The target is an ATP-binding protein from Sphingomonas, and the sequence used here may be one domain of it.

Target sequence: MNKRESNSGPVNCRLKGRNAVLQAVGAARAFGEAQSLTHDNCARLCIVIEELVANLYEHGGLTDEDRVELSMARAPEGTRVTIVDPGHPFDPRSAIPRGERPEGGGGAGLDIVRSWARICDYSATPEGNRLELLLPDRCP

Starting binder, a 78-residue minibinder: MTKEEMRRKLERFRERYVGGASPRRRARIARYLANSEVAVYLYAAATLMYFVVRRRNREAVEEVEELMEELDELIARE

Here is the predicted structure of the unmutated complex.
Amino acid sequence: MNKRESNSGPVNCRLKGRNAVLQAVGAARAFGEAQSLTHDNCARLCIVIEELVANLYEHGGLTDEDRVELSMARAPEGTRVTIVDPGHPFDPRSAIPRGERPEGGGGAGLDIVRSWARICDYSATPEGNRLELLLPDRCP
Amino acid sequence: MTKEEMRRKLERFRERYVGGASPRRRARIARYLANSEVAVYLYAAATLMYFVVRRRNREAVEEVEELMEELDELIARE
Repeated sequence: MNKRESNSGPVNCRLKGRNAVLQAVGAARAFGEAQSLTHDNCARLCIVIEELVANLYEHGGLTDEDRVELSMARAPEGTRVTIVDPGHPFDPRSAIPRGERPEGGGGAGLDIVRSWARICDYSATPEGNRLELLLPDRCP
Repeated sequence: MTKEEMRRKLERFRERYVGGASPRRRARIARYLANSEVAVYLYAAATLMYFVVRRRNREAVEEVEELMEELDELIARE
């Protein structure tokens, strides 16, 4: 009678402190393993999650006291990711590197995210931000 | 070209051109290169390095773009 529905359930986790990026990547890896993603698709998920969460600390004004919520779930095309954070507004669809930045690399990780994933929704309020994206499975 | 040969080329590129990037970006590049058994990580490292050099060094840009094309082929074969 046991069905496999329990293996496809959503994962939600809270991230806090200076280890938030590593916690997020660990959660992504565990999710990919539990969902039997290919090595390539699991790596893509881990990279996207790392870049998104690192961007919050690099550009979003988060401190070690702030909490970030990360949710992952399977969808027909791939993996849906939701991130909720209390940081500064920063819509990844509108983030264009400014010409004045000395290294020219501001937002480079978001270029990977925009190239591999579809941004489904972004909203910002005084209380925080919610970002939803879909990372399609890569088929050989 | 093998993934190990590509990793070595990317490590040399990092050492030559990427020392001016922020400590966090350098650490992320290093972590991705350490995951060289999965070619997608090598591609992510190359992508981050491309954005470090794209406005600073035309020769470096040409070099990393060529490596990224080779990485696309490597990923497609595996």

Every structure and every verdict on binding below comes from computation; none has been measured in a laboratory.

The starting design is the first "best design so far". The first candidate carries three substitutions: V38S, T47M and E78Q. Val38, in the loop before the binder's third helix, only grazes the target's His39 and Ala43. Thr47, on that helix, rests against the target's Ile112. Glu78, at the chain's end, has no steady partner. Does the trio help?

Prediction: the candidate is computed to be favorable, and it becomes the best design so far. Ser38 now hydrogen-bonds to the target's Asp40, Met47 keeps the contact with Ile112, and Gln78 comes lightly near Asp40. The binder's unchanged Glu37 also gains a salt bridge with the target's Arg29. A likely reason is that a small polar side chain suits the acidic Asp40 better than valine does, though the three changes are not separated.

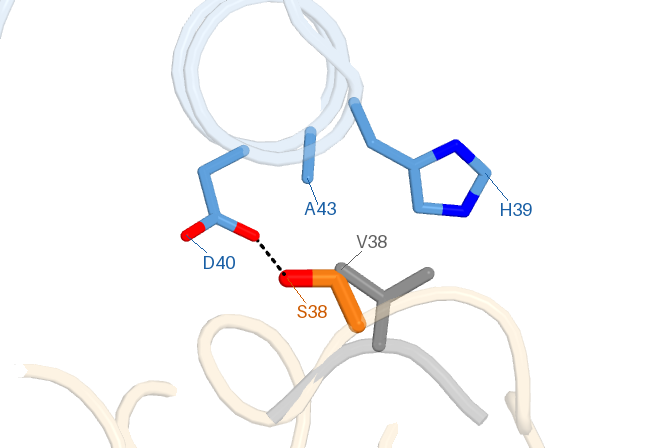
Close-up of V38S, with the old side chain in gray, the new one in orange and the target's His39, Asp40 and Ala43 in blue. In every panel, a dashed line is a polar contact in that particular model; the text goes by what most predictions agree on, which may be fewer bonds.

The next candidate combines E37Q and Y41L. In the best design so far, Glu37 sits in the loop before helix 3 and forms the salt bridge with the target's Arg29. Tyr41, on helix 3, lies against the target's Ala43 and Ile47. What happens when the charge and the aromatic ring both go?

Prediction: this is expected to be a much weaker binder, so the best design so far stays as it is. Gln37 has no steady partner, while Leu41 still reaches Ala43 and Ile47. Contacts from the binder's Arg24, Arg25 and Arg28 are lost too, although Tyr43 gains one with the target's Trp116. Glutamine is neutral and cannot form a salt bridge with Arg29, which may be part of the cost; the share due to Y41L is unknown.

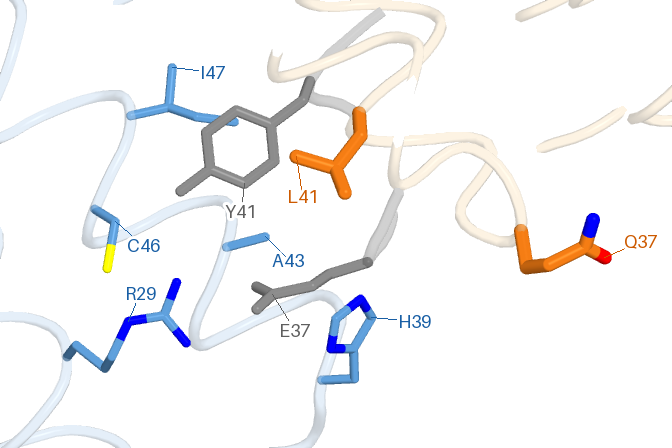
Close-up of Y41L and E37Q, with the target's Arg29, His39, Ala43, Cys46 and Ile47.

Now position 41 changes alone: Y41I. As before, the tyrosine it replaces touches the target's Ala43 and Ile47 from helix 3. Can a branched, greasy side chain stand in for it?

Prediction: the substitution is computed to be strongly unfavorable and is not kept. Ile41 holds on to Ala43 but loses Ile47. The binder's Tyr32 also loses its contact with Ile47, and Glu37 loses its salt bridge with the target's Arg29. Isoleucine is smaller than tyrosine and has no ring, so it probably fills this part of the interface less well. Here the large loss belongs to a single substitution.

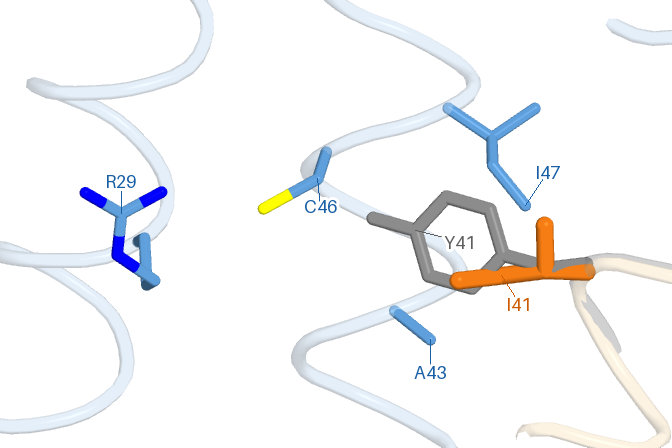
Close-up of Y41I, with the target's Arg29, Ala43, Cys46 and Ile47.

Two arginines on the binder's second helix change next: R28N and R31Y. Arg28 lies along the target's Glu50 and Glu51 and forms salt bridges with Glu51 and Glu58. Arg31 has a salt bridge with Glu50. How much does this pair of positive charges matter?

Prediction: with both gone, the candidate is expected to be a far weaker binder, and the best design so far is unchanged. Asn28 makes only slight contact with Glu51, Tyr31 only slight contact with Glu50, and the binder shifts on the target. The likely reason is charge: neither new side chain can form a salt bridge with these glutamates. The result does not say which arginine matters more.

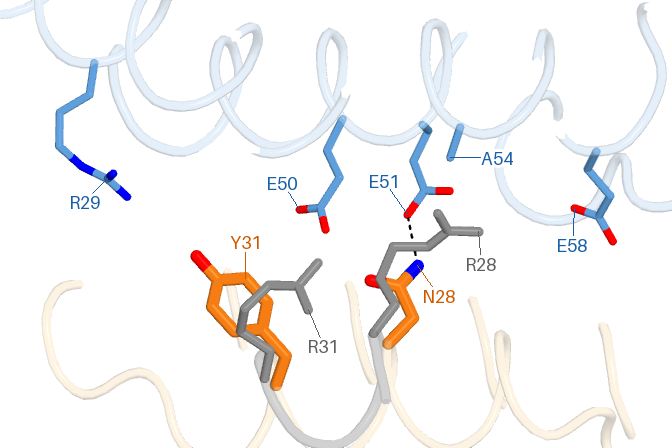
Close-up of R28N and R31Y, with the target's Arg29, Glu50, Glu51, Ala54 and Glu58.

The following candidate has R12E and A39P. Arg12 is on the binder's first helix and Ala39 is at the start of its third. Neither has a steady contact with the target. Can substitutions at such quiet positions change anything?

Prediction: yes, the pair is computed to be favorable, and both substitutions are carried forward. Glu12 still touches nothing on the target, and Pro39 only brushes the target's Asp40. The contacts hardly explain the gain. One possibility is that proline, which is often well tolerated in the first turn of a helix, steadies the binder itself, but R12E may contribute as well.

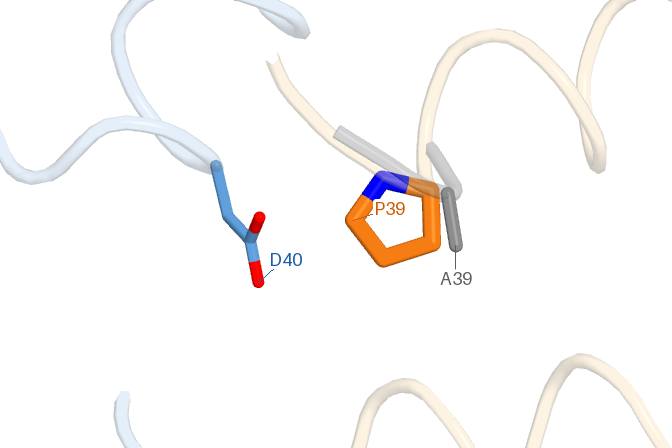
Close-up of A39P, with the target's Asp40.

K3E and R24P come next. Lys3, on helix 1, has no steady contact with the target. Arg24, on helix 2, lies against the target's Glu58 and forms a salt bridge with it. Does the binder tolerate proline at position 24?

Prediction: the candidate is computed to be strongly unfavorable, and it is set aside. Neither Glu3 nor Pro24 has a steady partner, and the binder is modelled in a different placement on the target. Proline cannot carry arginine's charge and tends to disturb a helix, so it is a plausible cause, though K3E is present too.

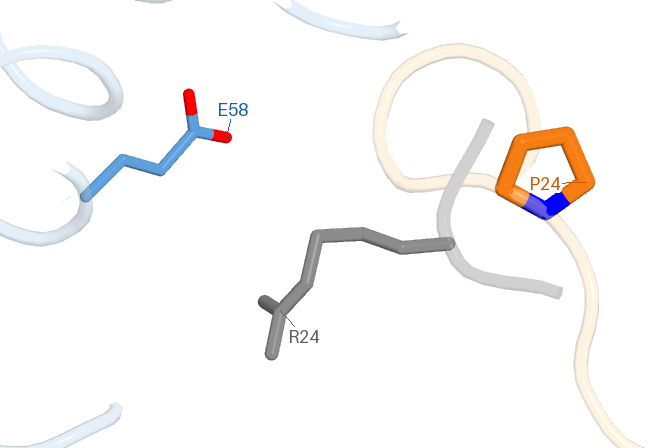
Close-up of R24P, with the target's Glu58.

The same arginine is then tested alone with a gentler replacement, R24H. Arg24 still starts with its packing and salt bridge to the target's Glu58. Is losing most of that contact enough to weaken the design?

Prediction: it makes no clear difference, and the best design so far stays in place. His24 makes only light contact with Glu58. The salt bridge at this position therefore seems to add little on its own, which suggests that the preceding candidate's trouble has more to it than a lost partner for Glu58.

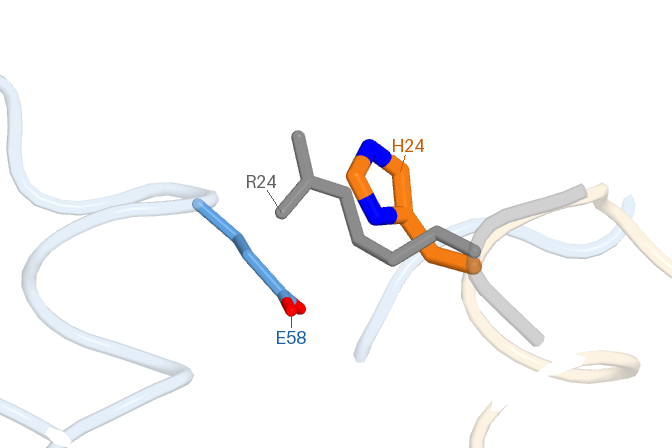
Close-up of R24H, with the target's Glu58.

Another candidate joins S38Q, R55K and I75S. Ser38 holds its hydrogen bond to the target's Asp40. Arg55, in a loop after helix 3, has no steady contact. Ile75, on helix 4, lightly touches the target's Asp40 and Arg44. Will a longer polar side chain at position 38 do the serine's job?

Prediction: the candidate is expected to be a much weaker binder and is not adopted. Gln38 lies against the target's His39 instead of bonding to Asp40, Ser75 loses its light contacts, and Glu37 loses its salt bridge with Arg29. Glutamine's greater size may keep it from taking serine's place, but three substitutions share this result.

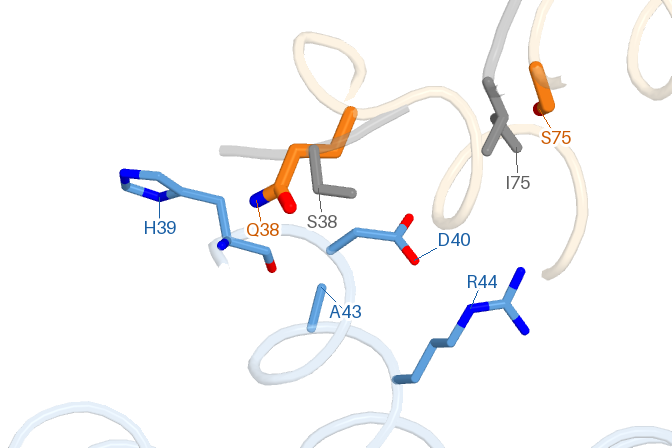
Close-up of S38Q and I75S, with the target's His39, Asp40, Ala43 and Arg44.

A single substitution follows: L48K. Leu48, on helix 3, sits against the target's Ala108 and Ile112. Is it wise to put a charge where a greasy side chain already has greasy neighbours?

Prediction: the substitution is computed to be favorable, and Lys48 joins the best design so far. It forms a salt bridge with the target's Glu51 and still touches Ile112. The probable reason is that lysine pairs a positive charge with a long carbon chain, so it can serve an acidic neighbour and a greasy one together. As this is the only change, the gain is its own.

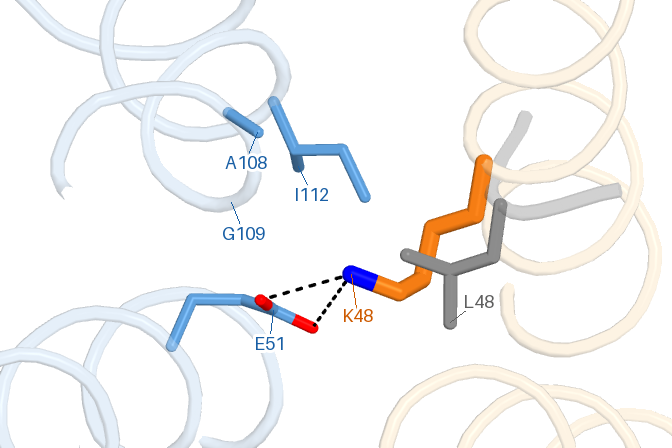
Close-up of L48K, with the target's Glu51, Ala108, Gly109 and Ile112.

The next candidate has Y43W, K48Q and Y50F, all on helix 3. Tyr43 rests on the target's Trp116, Lys48 has the salt bridge with Glu51 and the contact with Ile112, and Tyr50 has no steady partner. Does a larger ring at 43 pay for a lost charge at 48?

Prediction: the candidate comes out about level with the best design so far, which is retained. Trp43 reaches the target's Ile112 and Ser115 as well as Trp116. Gln48 exchanges the salt bridge for a hydrogen bond to Glu51, and Phe50 still touches nothing. The wider aromatic contact and the new hydrogen bond may offset the lost charge, but the separate effects cannot be read from this mixture.

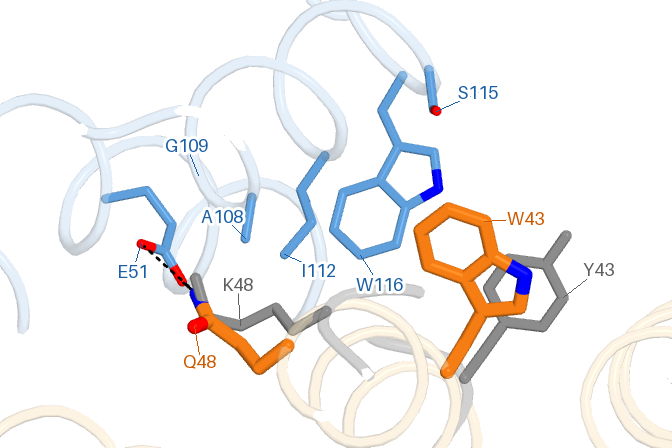
Close-up of K48Q and Y43W, with the target's Glu51, Ala108, Gly109, Ile112, Ser115 and Trp116.

A34G, K48V and F51G are then combined. Ala34, on helix 2, has no steady contact. Lys48 has its partners Glu51 and Ile112, and Phe51, on helix 3, lies against the target's Arg98 and Asp111. What if position 48 turns greasy again while the nearby ring disappears?

Prediction: this is expected to be a weaker binder, and nothing is carried forward. Val48 only skims Glu51 and Ala108, Gly51 only skims Ala108, and Gly34 touches nothing. The binder's Arg28 also loses its salt bridge with the target's Glu50. Valine has no charge to offer Glu51, which may explain part of the loss, but the glycines could matter too.

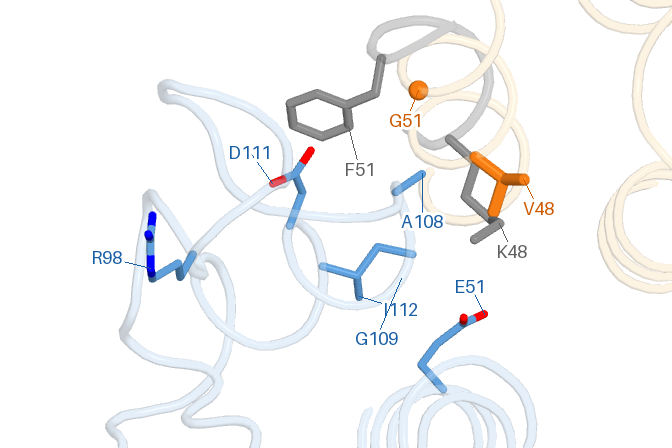
Close-up of K48V and F51G, with the target's Glu51, Arg98, Ala108, Gly109, Asp111 and Ile112.

Two changes on helix 4 follow, E65R and E69R. Both glutamates lack steady contacts with the target. Does reversing two charges away from the interface matter?

Prediction: hardly at all; the candidate is on a par with the best design so far, which does not change. Neither Arg65 nor Arg69 finds a partner on the target. With no contact before or after, a small effect is unsurprising.

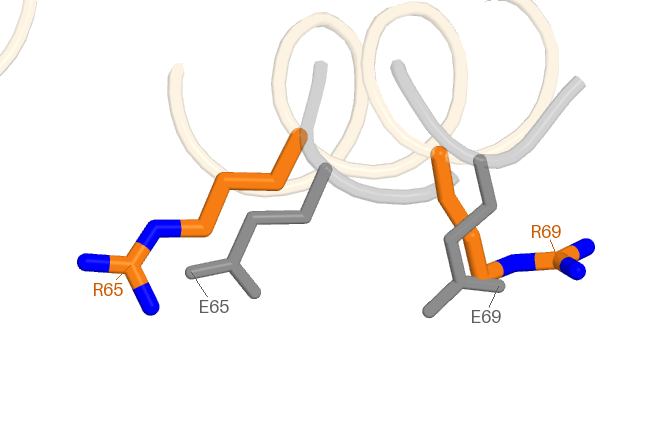
Close-up of E65R and E69R, with no target residue close enough to be drawn.

The next set is G20P, F51G and V52I. Gly20 lies in the loop between helices 1 and 2 and touches nothing on the target. Phe51 has its contacts with the target's Arg98 and Asp111, and its neighbour Val52 has none. Can the design give up that phenylalanine here?

Prediction: it can, for this candidate is computed to be favorable and replaces the best design so far. Gly51 keeps only a faint touch on the target's Ala108, while Pro20 and Ile52 have no steady contacts. The contacts with the target do not explain the gain. The result does show that losing Phe51's ring need not harm the prediction, at least in this company.

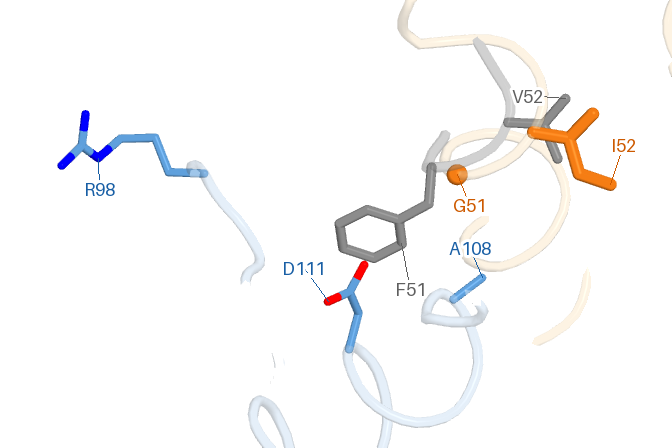
Close-up of F51G and V52I, with the target's Arg98, Ala108 and Asp111.

R28V, G51V and A76M are tried together. Arg28 now lies on the target's Glu50 and has salt bridges with Glu50, Glu51 and Glu58. Gly51 barely meets Ala108, and Ala76, on helix 4, barely meets the target's Pro140. Can new greasy contacts replace a well-connected arginine?

Prediction: the candidate is modelled as no better and no worse, so the best design so far remains. Val28 has no steady partner, but Val51 settles on Ala108 and Met76 on Pro140, and Tyr43 gains a contact with Trp116. The added greasy contacts may compensate for the lost charge pairs, but this cannot be confirmed without testing the changes apart.

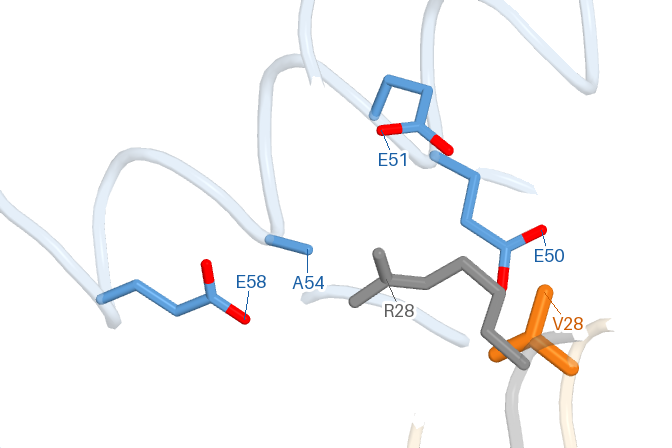
Close-up of R28V, with the target's Glu50, Glu51, Ala54 and Glu58.

Now come Y32I and K48E. Tyr32, on helix 2, touches the target's Ile47 and Glu50 and hydrogen-bonds to Glu51. Lys48 has its salt bridge with Glu51 and lies against Ala108 and Ile112. What does it mean to reverse the charge beside Glu51 while removing the tyrosine?

Prediction: the pair is computed to be strongly unfavorable and is rejected. Ile32 has no steady contact, and Glu48 places a negative charge close to the target's own negative Glu51. Repulsion between like charges is a likely contributor, together with the loss of tyrosine's contacts.

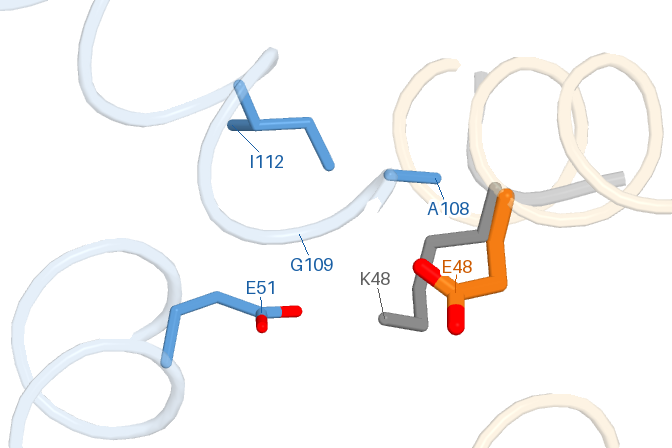
Close-up of K48E, with the target's Glu51, Ala108, Gly109 and Ile112.

The next candidate holds S38N, Y41L and I75V. Ser38 has the hydrogen bond to Asp40, Tyr41 covers Ala43 and Ile47, and Ile75 lightly touches the target's Asp40, Arg44 and Pro140. Are these fairly modest replacements close enough?

Prediction: the candidate is expected to be a far weaker binder, leaving the best design so far untouched. Asn38 turns to His39 and loses the bond to Asp40, Leu41 keeps Ile47 but not Ala43, and Val75 retains only light contacts. Leucine lacks tyrosine's ring and hydroxyl, a plausible part of the loss, though the serine change may weigh as well.

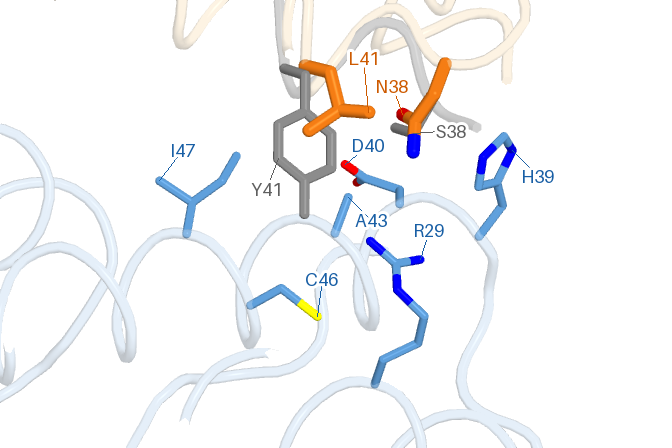
Close-up of S38N and Y41L, with the target's Arg29, His39, Asp40, Ala43, Cys46 and Ile47.

Y32F, E37K and K48E are next. Tyr32 has its contacts with Ile47 and Glu50 and its hydrogen bond to Glu51. Glu37 has the salt bridge with Arg29, and Lys48 the one with Glu51. What follows when 32 keeps its ring but both charged positions change sign?

Prediction: this candidate, too, is computed to be strongly unfavorable, and it is dropped. Phe32 still touches Ile47 but has no hydroxyl with which to bond to Glu51. Lys37 only brushes the target's His39, and Glu48 again sits near Glu51 with the same charge. Two reversed charges that no longer match their partners are a reasonable explanation, without excluding a cost from Y32F.

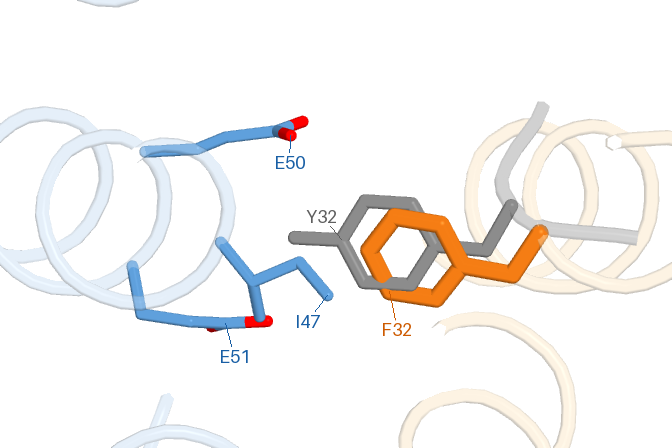
Close-up of Y32F, with the target's Ile47, Glu50 and Glu51.

One more candidate brings Y32V, Y41F and R55I. Tyr32 and Tyr41 have the contacts already described, and Arg55 only grazes the target's Arg101. Is an aromatic ring at 41 sufficient if the tyrosine at 32 is gone?

Prediction: not in this combination, which is expected to be a much weaker binder and is not kept. Phe41 still lies on Ala43 and Ile47, and Ile55 finds the target's Glu103, but Val32 has no steady contact. Valine is small and cannot form the hydrogen bond to Glu51, so Y32V is a plausible source of loss; the other two changes are not cleared.

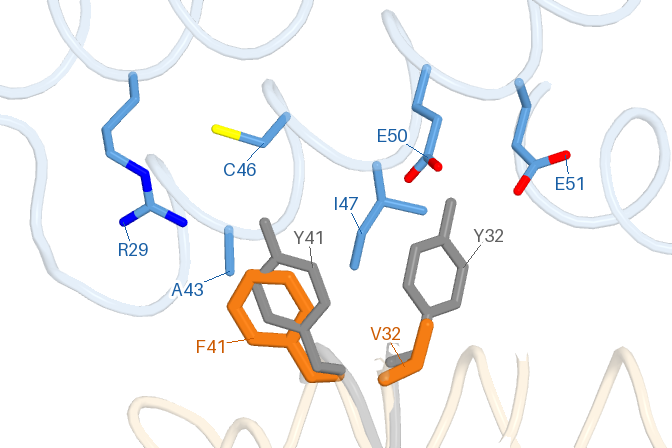
Close-up of Y41F and Y32V, with the target's Arg29, Ala43, Cys46, Ile47, Glu50 and Glu51.

The overall best is therefore the candidate with G20P, F51G and V52I, built on the earlier accepted substitutions V38S, T47M, E78Q, R12E, A39P and L48K. It is predicted to be a far stronger binder than the starting design.

Final binder: MTKEEMRRKLEEFRERYVGPASPRRRARIARYLANSESPVYLYAAAMKMYGIVRRRNREAVEEVEELMEELDELIARQ

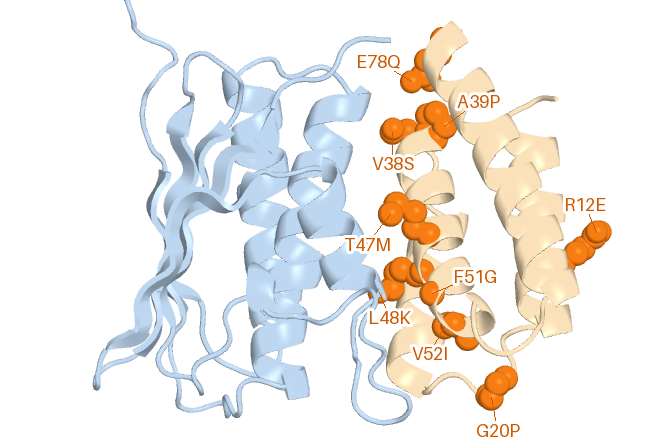
The whole final complex, with the target in pale blue, the binder in pale orange and the side chains that differ from the start as orange spheres.

What does this target want from a binder? The predictions favor a match to its acidic patch of Glu50, Glu51 and Glu58. Position 48 has the clearest evidence: lysine beats leucine there when tested alone. Glutamine appears in a candidate that holds level, valine in one that does worse, and glutamate in two that do much worse, so a negative charge there is best avoided. Arginines at 28 and 31 suit the same patch, but removing both is costly while replacing Arg28 alongside two added greasy side chains is not, so Arg28 is not proven essential. Arg24 appears dispensable, though proline is a risky replacement.

The greasy surface around the target's Ala43 and Ile47 favors tyrosine at 41. Isoleucine alone is much worse, and leucine and phenylalanine appear only in poor combinations. Tyrosine at 32, which adds a hydrogen bond to Glu51, also looks worth keeping, although it is never replaced by itself. At 47, methionine fits well against Ile112 and Asp111.

Near the target's Asp40 and Arg29, the predictions favor a small serine at 38 and a negative glutamate at 37. Their replacements all fare badly, but always in company. Finally, substitutions with little or no contact can be neutral, as on helix 4, or can belong to a better design, as with the prolines at 20 and 39. Contacts alone do not tell the whole story.